Researcher: How can an antibody grip a surface where exposed hydrophobic side chains sit among charges of both signs? That is the problem on this STAS/SEC14 domain-containing protein.

Target: MKKFTLHADKYLEAIYDERLNLVELYWKEATKEMTEAEYRMIVTDIVDLMNRKYQEGVWSSPNWLLDNRDFRFVMSPKLQEWQAKYVFTKTTKTVTQKCAVVMSADFITQFTIEQTFEEHQFTHFRTKYFTDLQQANEWLQE

Starting antibody Fv: VH: QVQLQESGPGLVKPSETLSLTCTVSGYSISGGRTWNWIRQPFGKGLEWMGYIWLPGGTSFNPSLKNRVTISRDTSKNQFSLKLSSVTAADTAVYYCARDSAIQGFAYWGQGTTVTVSS VL: DIQMTQSPSSLSASVGDRVTITCRASQDIDDSLNWYQQKPGKAPKLLIYYADYLQSGVPSRFSGSGSGTDYTFTISSLQPEDIATYFCQQREDEPYTFGGGTKLEIK

The predicted pose of the binder on its target:
């Protein structure tokens, strides 16, 4: 079963696993140097690609794995609002999707990520937080 | 369940510093997105003054000419406003509010009136 | 700063009437607009966020619409308890700014 690279640079390796219908985001420590503009561009490109493939009938609405263990980018309140508006309101809403977050080692970074998910009344994601990648993967396959 | 309550002196003399505290219950101030101060002069509209957020960063309305300081005390679950060099134009009802990424200002304190007068 | 021009500044209507209030932003705010109700002596209460999403617990007679620079708040059938001042607020850019308000009265 095929795996597709959605994005690969110094900040992020993003993979779609067709067998699991799962988008996997492996964030890297270089994100401590990432700008908000770079973050917006990367996230927009991935979401737009997934939505295009969904509309073409090629891929289903996926679950998501966010490996944030090495993620060091701190999202400002304005960027959090952009993310809520763009990413969570514009993704596919036909089924409840799982989002497993493997927590960042940086308390402030992890905290701002959690705030974004807590307040999304119109999001269809069921989000759980894990300290262990294996536990996150096990939950995604239930 | 989230409740915010403003406290502080209701009367402040011109040229002194206005100081208010917002006490938060039912939610940790370490958990909210931004913690805001908003004021409303009598008979006038609302003016956003600024916020504090994790990691302790702040943002202020430029109209306040750097007179505003916002700080927090996580051990008391409180955040505070200081407005320096006040004049009669600073007489208003002062509100604290919690922002969220989606709903904006869904949680407000009851407001406290501050009068600037000799 | 993004300026919010709200109209009318006051409005008088009868119970059962359709009420419409408008806000215009000085630049595109991409639906980042909220509507608040404020009763005398009380803090503002959020009614509508992101231009047209109804806050939980708010009656369905309240609605919002619009895009770009032009936004509309509607009460489909005015009730006696809707006497209040209504404010729009943009959230696209800091400083967050509010419209001047619309005082709504019952005839």

Modeller: It has to cover the hydrophobic groups while giving nearby charges partners. Every structure and binding effect here is computed, not measured. HC and LC mark heavy- and light-chain residues, numbered sequentially along each chain; unprefixed residues are the target's. Each round is compared with the reference, the best design so far.

Researcher: HC G32 grazes F111 and Q115, and HC L54 rests against I108 and F111. Would HC G32L + HC L54F help or hurt?

Modeller: Hurt, by prediction. No reliable pose emerges, so crowding near F111 is only a guess.

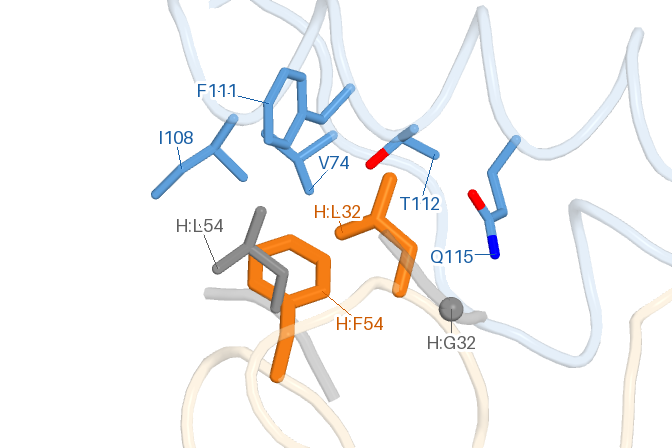
HC G32L + HC L54F near I108, F111 and Q115, with old side chains gray, new ones orange and target residues blue. Each close-up shows one of several predicted models, with close polar atoms joined by dashes; the text goes by what most predictions agree on, which may be fewer bonds.

Researcher: HC W53 lies across V74, M75, S76 and P77, while LC Y53 brushes K93. Your verdict on HC W53V + LC Y53A?

Modeller: A large predicted hindrance, with no dependable pose. Valine probably cannot cover the stretch that tryptophan spans, though neither swap is isolated.

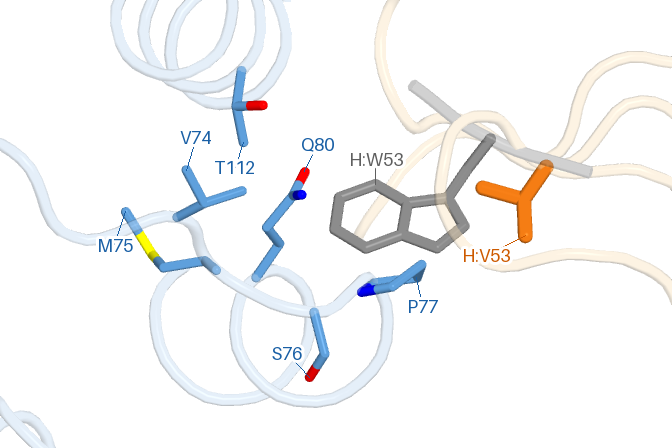
HC W53V beside V74, M75, S76 and P77.

Researcher: HC I102 contacts A84 and F122; LC D30 holds K85 by a salt bridge and backbone hydrogen bond. Summarise HC I102F + LC D30N.

Modeller: Greatly reduced predicted binding. The pose is uncertain; added bulk, lost charge or both could be responsible.

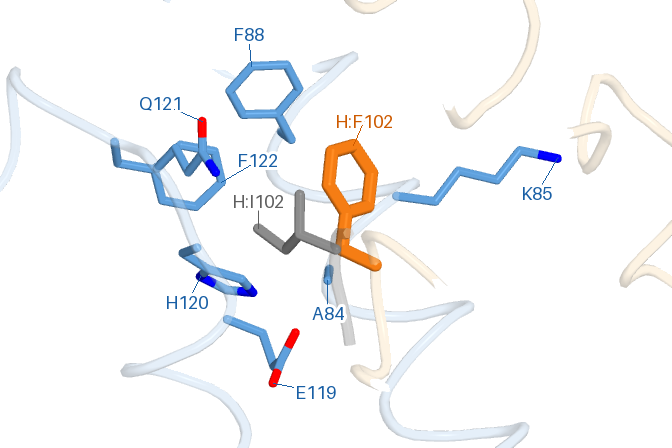
HC I102F among A84, F88 and F122.

Researcher: HC Y51 leans on P77, and HC Q103 hydrogen-bonds to Q121. Would HC Y51F + HC Q103N help or hurt?

Modeller: Hurt badly, in the model, leaving no trustworthy pose. The missing hydroxyl or the amide's shorter reach may matter. The start remains the reference.

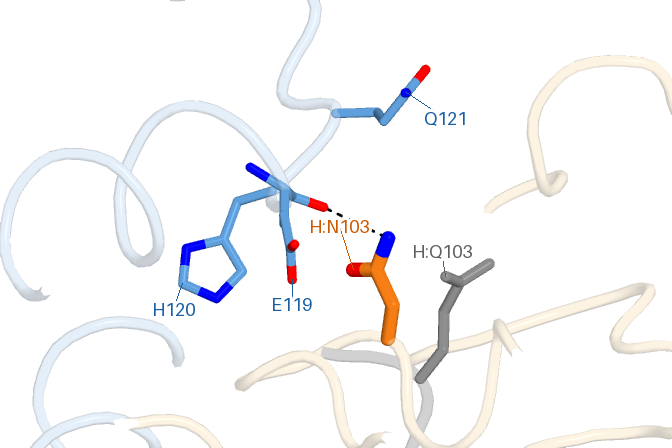
HC Q103N near E119, H120 and Q121.

Researcher: Neither HC G26 nor HC D99 steadily touches the target. Is HC G26R + HC D99Y a help or a hindrance?

Modeller: A predicted help, and the new reference. In CDR-H3, HC Y99 packs against and hydrogen-bonds to E81. HC R26 has no steady partner, and LC E92 loses its backbone bond to K78. Replacing an acid near E81 plausibly relieves repulsion, though the credit cannot be divided.

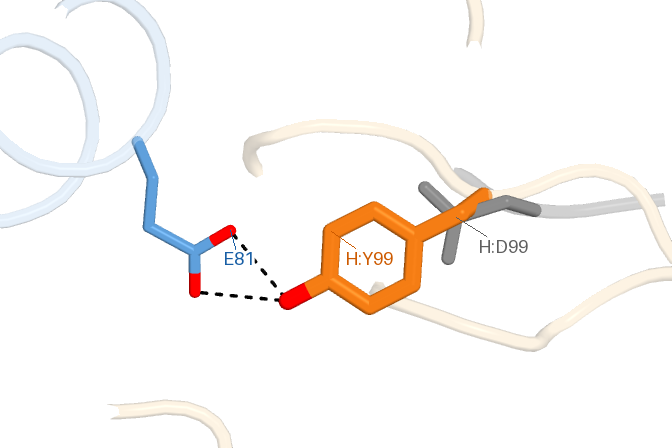
HC D99Y beside E81.

Researcher: LC D52 has no steady contact, and LC Y53 now hydrogen-bonds to K93. What is the consequence of LC D52N + LC Y53H?

Modeller: Essentially unaltered predicted binding. LC H53 settles against F88, perhaps offsetting the lost bond. Ties leave the reference unchanged.

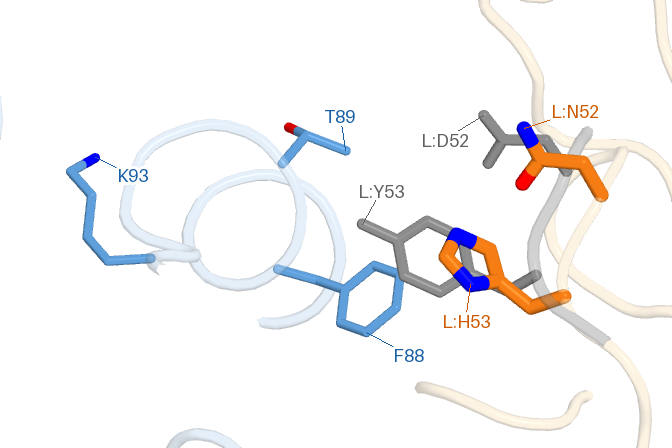
LC D52N + LC Y53H near F88, T89 and K93.

Researcher: HC Y99 bonds to E81, while LC D52 remains unengaged. Would HC Y99F + LC D52Y help or hurt?

Modeller: Neither, really, as modelled. HC F99 still presses on E81, LC Y52 finds no partner, and LC Y49 picks up F88. The hydroxyl of HC Y99 seems dispensable.

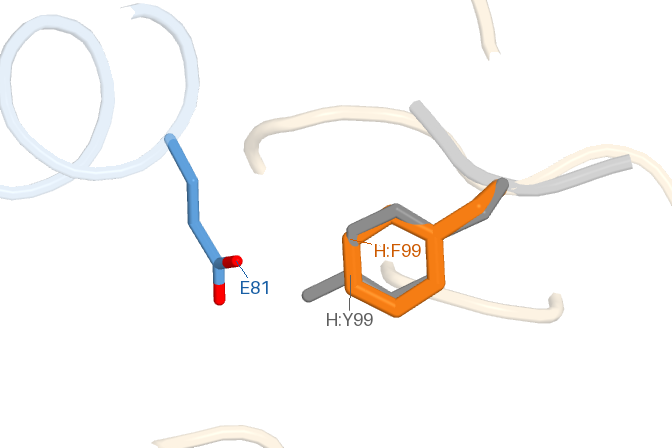
HC Y99F beside E81.

Researcher: HC A101 touches Q80, and LC Q55 touches F122. Your verdict on HC A101H + LC Q55I?

Modeller: Neither help nor hindrance is predicted. HC H101 adds a hydrogen bond to Q80, and LC Y49 and LC Y50 reach F88, but LC I55 leaves F122. These changes may cancel.

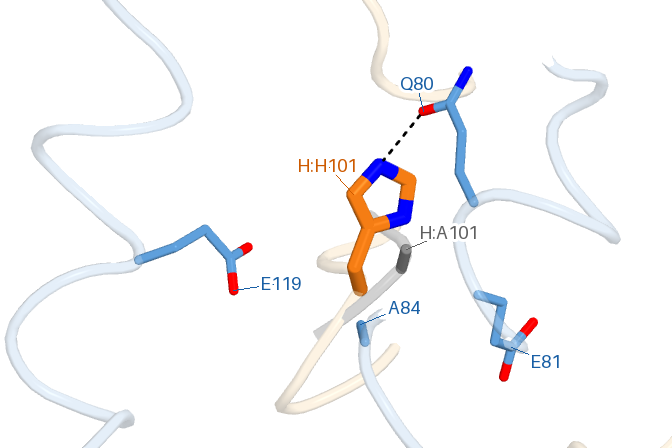
HC A101H near Q80, E81 and A84.

Researcher: HC Q103 and LC Q55 both lie against F122. Summarise HC Q103V + LC Q55K.

Modeller: Computed binding is about the same. HC V103 disengages and LC K55 merely skims Q121, suggesting that neither glutamine is essential in this pose.

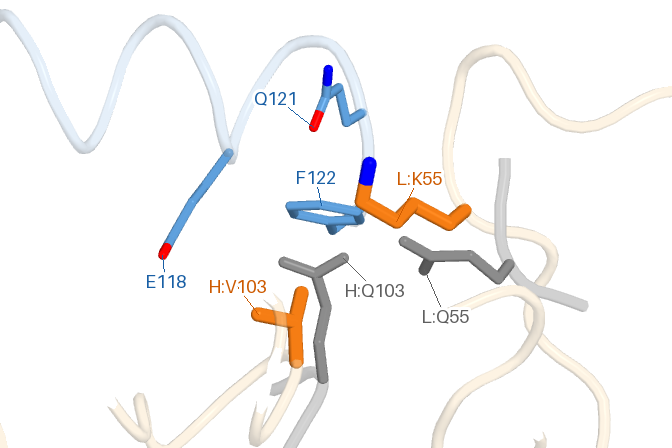
HC Q103V + LC Q55K near Q121 and F122.

Researcher: HC S28 grazes Q110, and HC I102 now rests on F88. Would HC S28N + HC I102E help or hurt?

Modeller: Help, by prediction, so both carry forward. HC N28 hydrogen-bonds to the Q110 backbone, and HC E102 lies against Q121 and F122. The pose shifts: LC Y49 bonds to the Q121 backbone, LC Y50 gains E81 and F122, and HC Q103 leaves F122. Asparagine's longer reach and the reseated light chain may both contribute.

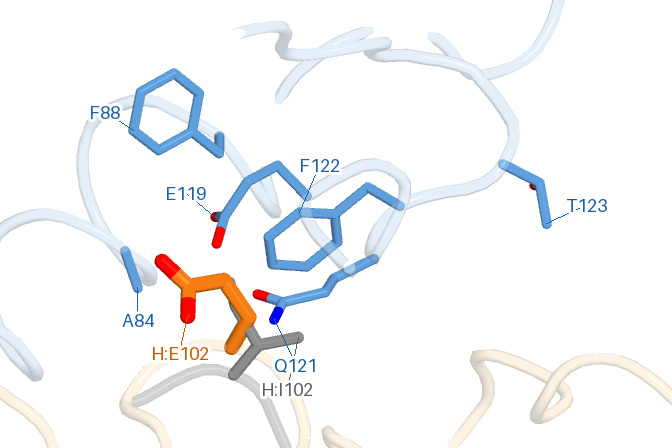
HC I102E among F88, Q121 and F122.

Researcher: HC S30 lacks a steady contact, and HC Y107 just reaches E118. Is HC S30A + HC Y107F a help or a hindrance?

Modeller: Neither, in the model. Both new residues are unengaged, and HC R98 loses its salt bridge to E118, apparently at little cost.

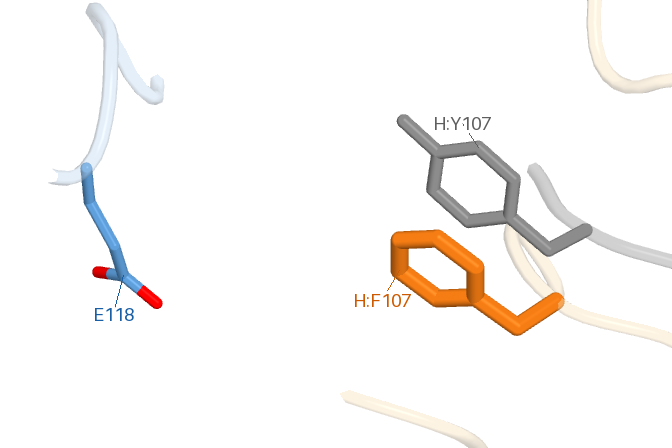
HC Y107F beside E118.

Researcher: HC R33 brushes Q121, and HC Y51 sits on P77. What follows from HC R33H + HC Y51K?

Modeller: Sharply reduced predicted binding. In a shifted pose, HC H33 only grazes E119 and HC K51 scarcely meets P77. Despite gains elsewhere, HC W53 loses V74 and M75, and HC G32 its backbone bond to Q80. A flexible, charged lysine probably replaces a ring poorly against proline.

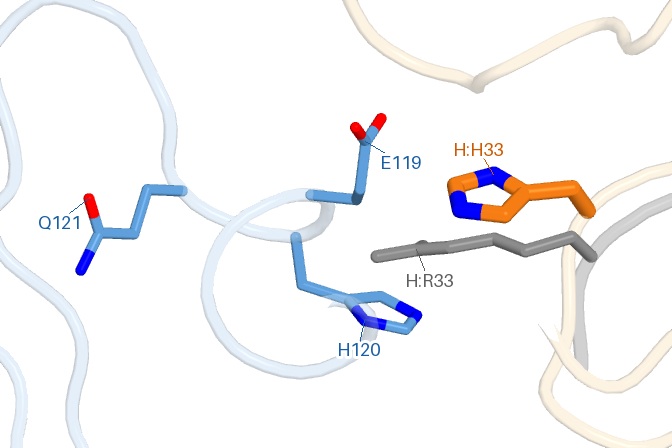
HC R33H near E119, H120 and Q121.

Researcher: HC N28 bonds to the Q110 backbone, and LC S32 to K85. Would HC N28P + LC S32D help or hurt?

Modeller: Hurt, as computed. LC D32 forms a salt bridge with K85, but the pose moves, HC P28 meets I113, and LC Y50 loses its bond to E81. Proline cannot donate asparagine's hydrogen bond, which may outweigh the new charge pair.

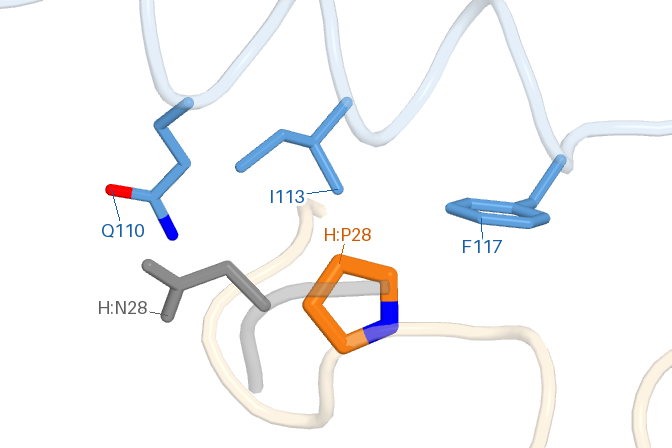
HC N28P near Q110, I113 and F117.

Researcher: HC A101 contacts Q80, and LC R91 pairs with E81's charge. Your verdict on HC A101P + LC R91N?

Modeller: A major predicted hindrance. HC P101 touches Q80, E81 and A84, but LC N91 offers E81 only a neutral hydrogen bond, and LC Y53 loses T89 and F122. The lost salt bridge or a proline-constrained loop could explain it.

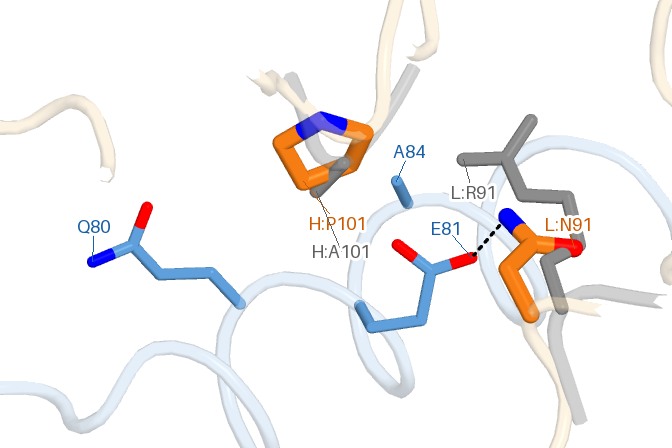
HC A101P + LC R91N around Q80, E81 and A84.

Researcher: HC R33 skims Q121, and HC L54 no longer has a steady contact. Summarise HC R33Y + HC L54N.

Modeller: Enhanced predicted binding, giving a new reference. Neither new residue steadily touches the target, so the effect looks indirect. HC N28 gains a backbone-to-backbone bond with F111, HC Q103 bonds to the Q121 backbone, and LC Y49 switches to that of T123.

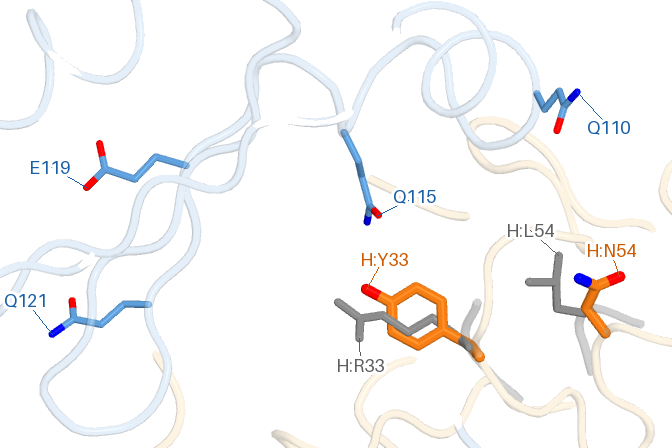
HC R33Y + HC L54N with Q110, Q115, E119 and Q121.

Researcher: HC E102 rests on F122, and LC D30 forms salt bridges with K85 and K90. Would HC E102F + LC D30Y help or hurt?

Modeller: Hurt, by prediction. HC F102 contacts A84 and F122, while LC Y30 keeps only the backbone bond to K85. The pose shifts, and HC N28 loses its bonds to Q110 and F111. As in the third round, added bulk and lost charge are inseparable suspects.

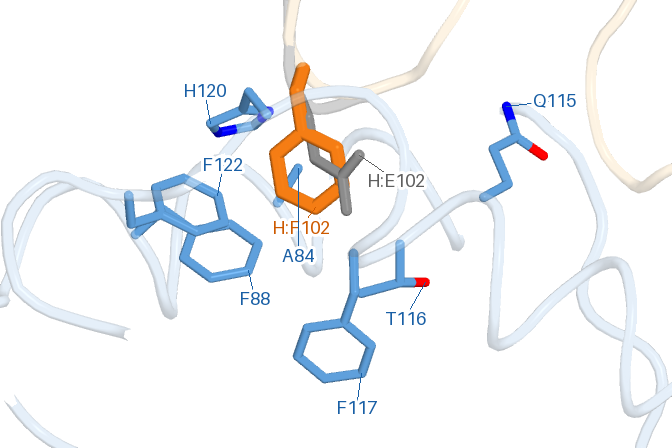
HC E102F among A84, F88 and F122.

Researcher: HC S30 now lies against F111, and HC T34 against P77. Is HC S30A + HC T34V a help or a hindrance?

Modeller: A predicted hindrance. HC V34 keeps P77, but HC A30 leaves F111, and the bonds to the F111, Q121 and T123 backbones disappear. HC S30A appears harmless earlier, when that serine has no contact, so either lost hydroxyl could matter here.

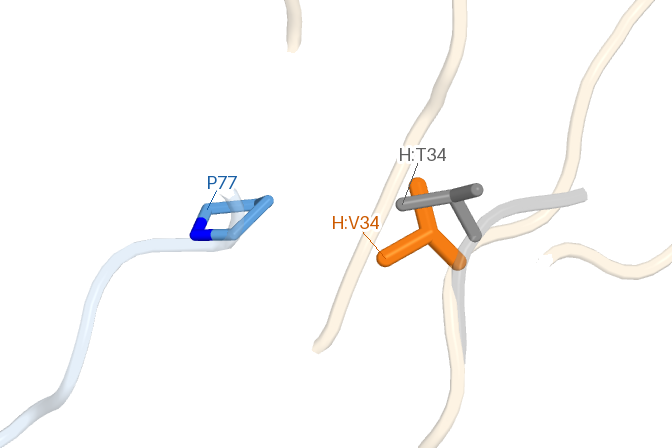
HC T34V beside P77.

Researcher: Which design comes out best?

Modeller: The one carrying HC G26R + HC S28N + HC R33Y + HC L54N + HC D99Y + HC I102E. Its predicted binding is far better than the start's, with moderate confidence in the interface.

Final sequence: VH: QVQLQESGPGLVKPSETLSLTCTVSRYNISGGYTWNWIRQPFGKGLEWMGYIWNPGGTSFNPSLKNRVTISRDTSKNQFSLKLSSVTAADTAVYYCARYSAEQGFAYWGQGTTVTVSS VL: DIQMTQSPSSLSASVGDRVTITCRASQDIDDSLNWYQQKPGKAPKLLIYYADYLQSGVPSRFSGSGSGTDYTFTISSLQPEDIATYFCQQREDEPYTFGGGTKLEIK

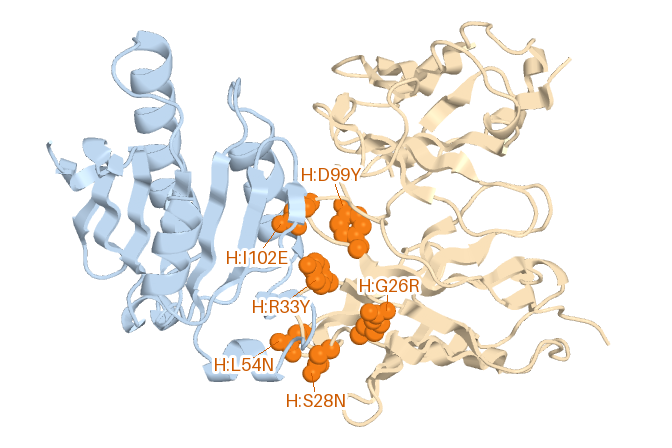
The final complex, with the target pale blue, the binder pale orange and changed side chains as orange spheres.

Researcher: What does this target want from a binder?

Modeller: The predictions favor aromatic cover over V74 to P77 from HC W53 and HC Y51, with HC T34 alongside. They favor a ring at HC 99 and positive LC R91 against E81, and acidic LC D30 facing K85 and K90. Exposed target backbone suits hydrogen-bonding side chains such as HC N28, HC Q103 and LC Y49. Light-chain tyrosines and HC E102 surround F122, while HC R26 ends up paired with E114.

Because the swaps come in pairs, individual blame is tentative. Still, the predictions discourage removing the rings around P77, neutralising LC D30 or LC R91, and placing phenylalanine at HC 102 or proline at HC 28 or HC 101.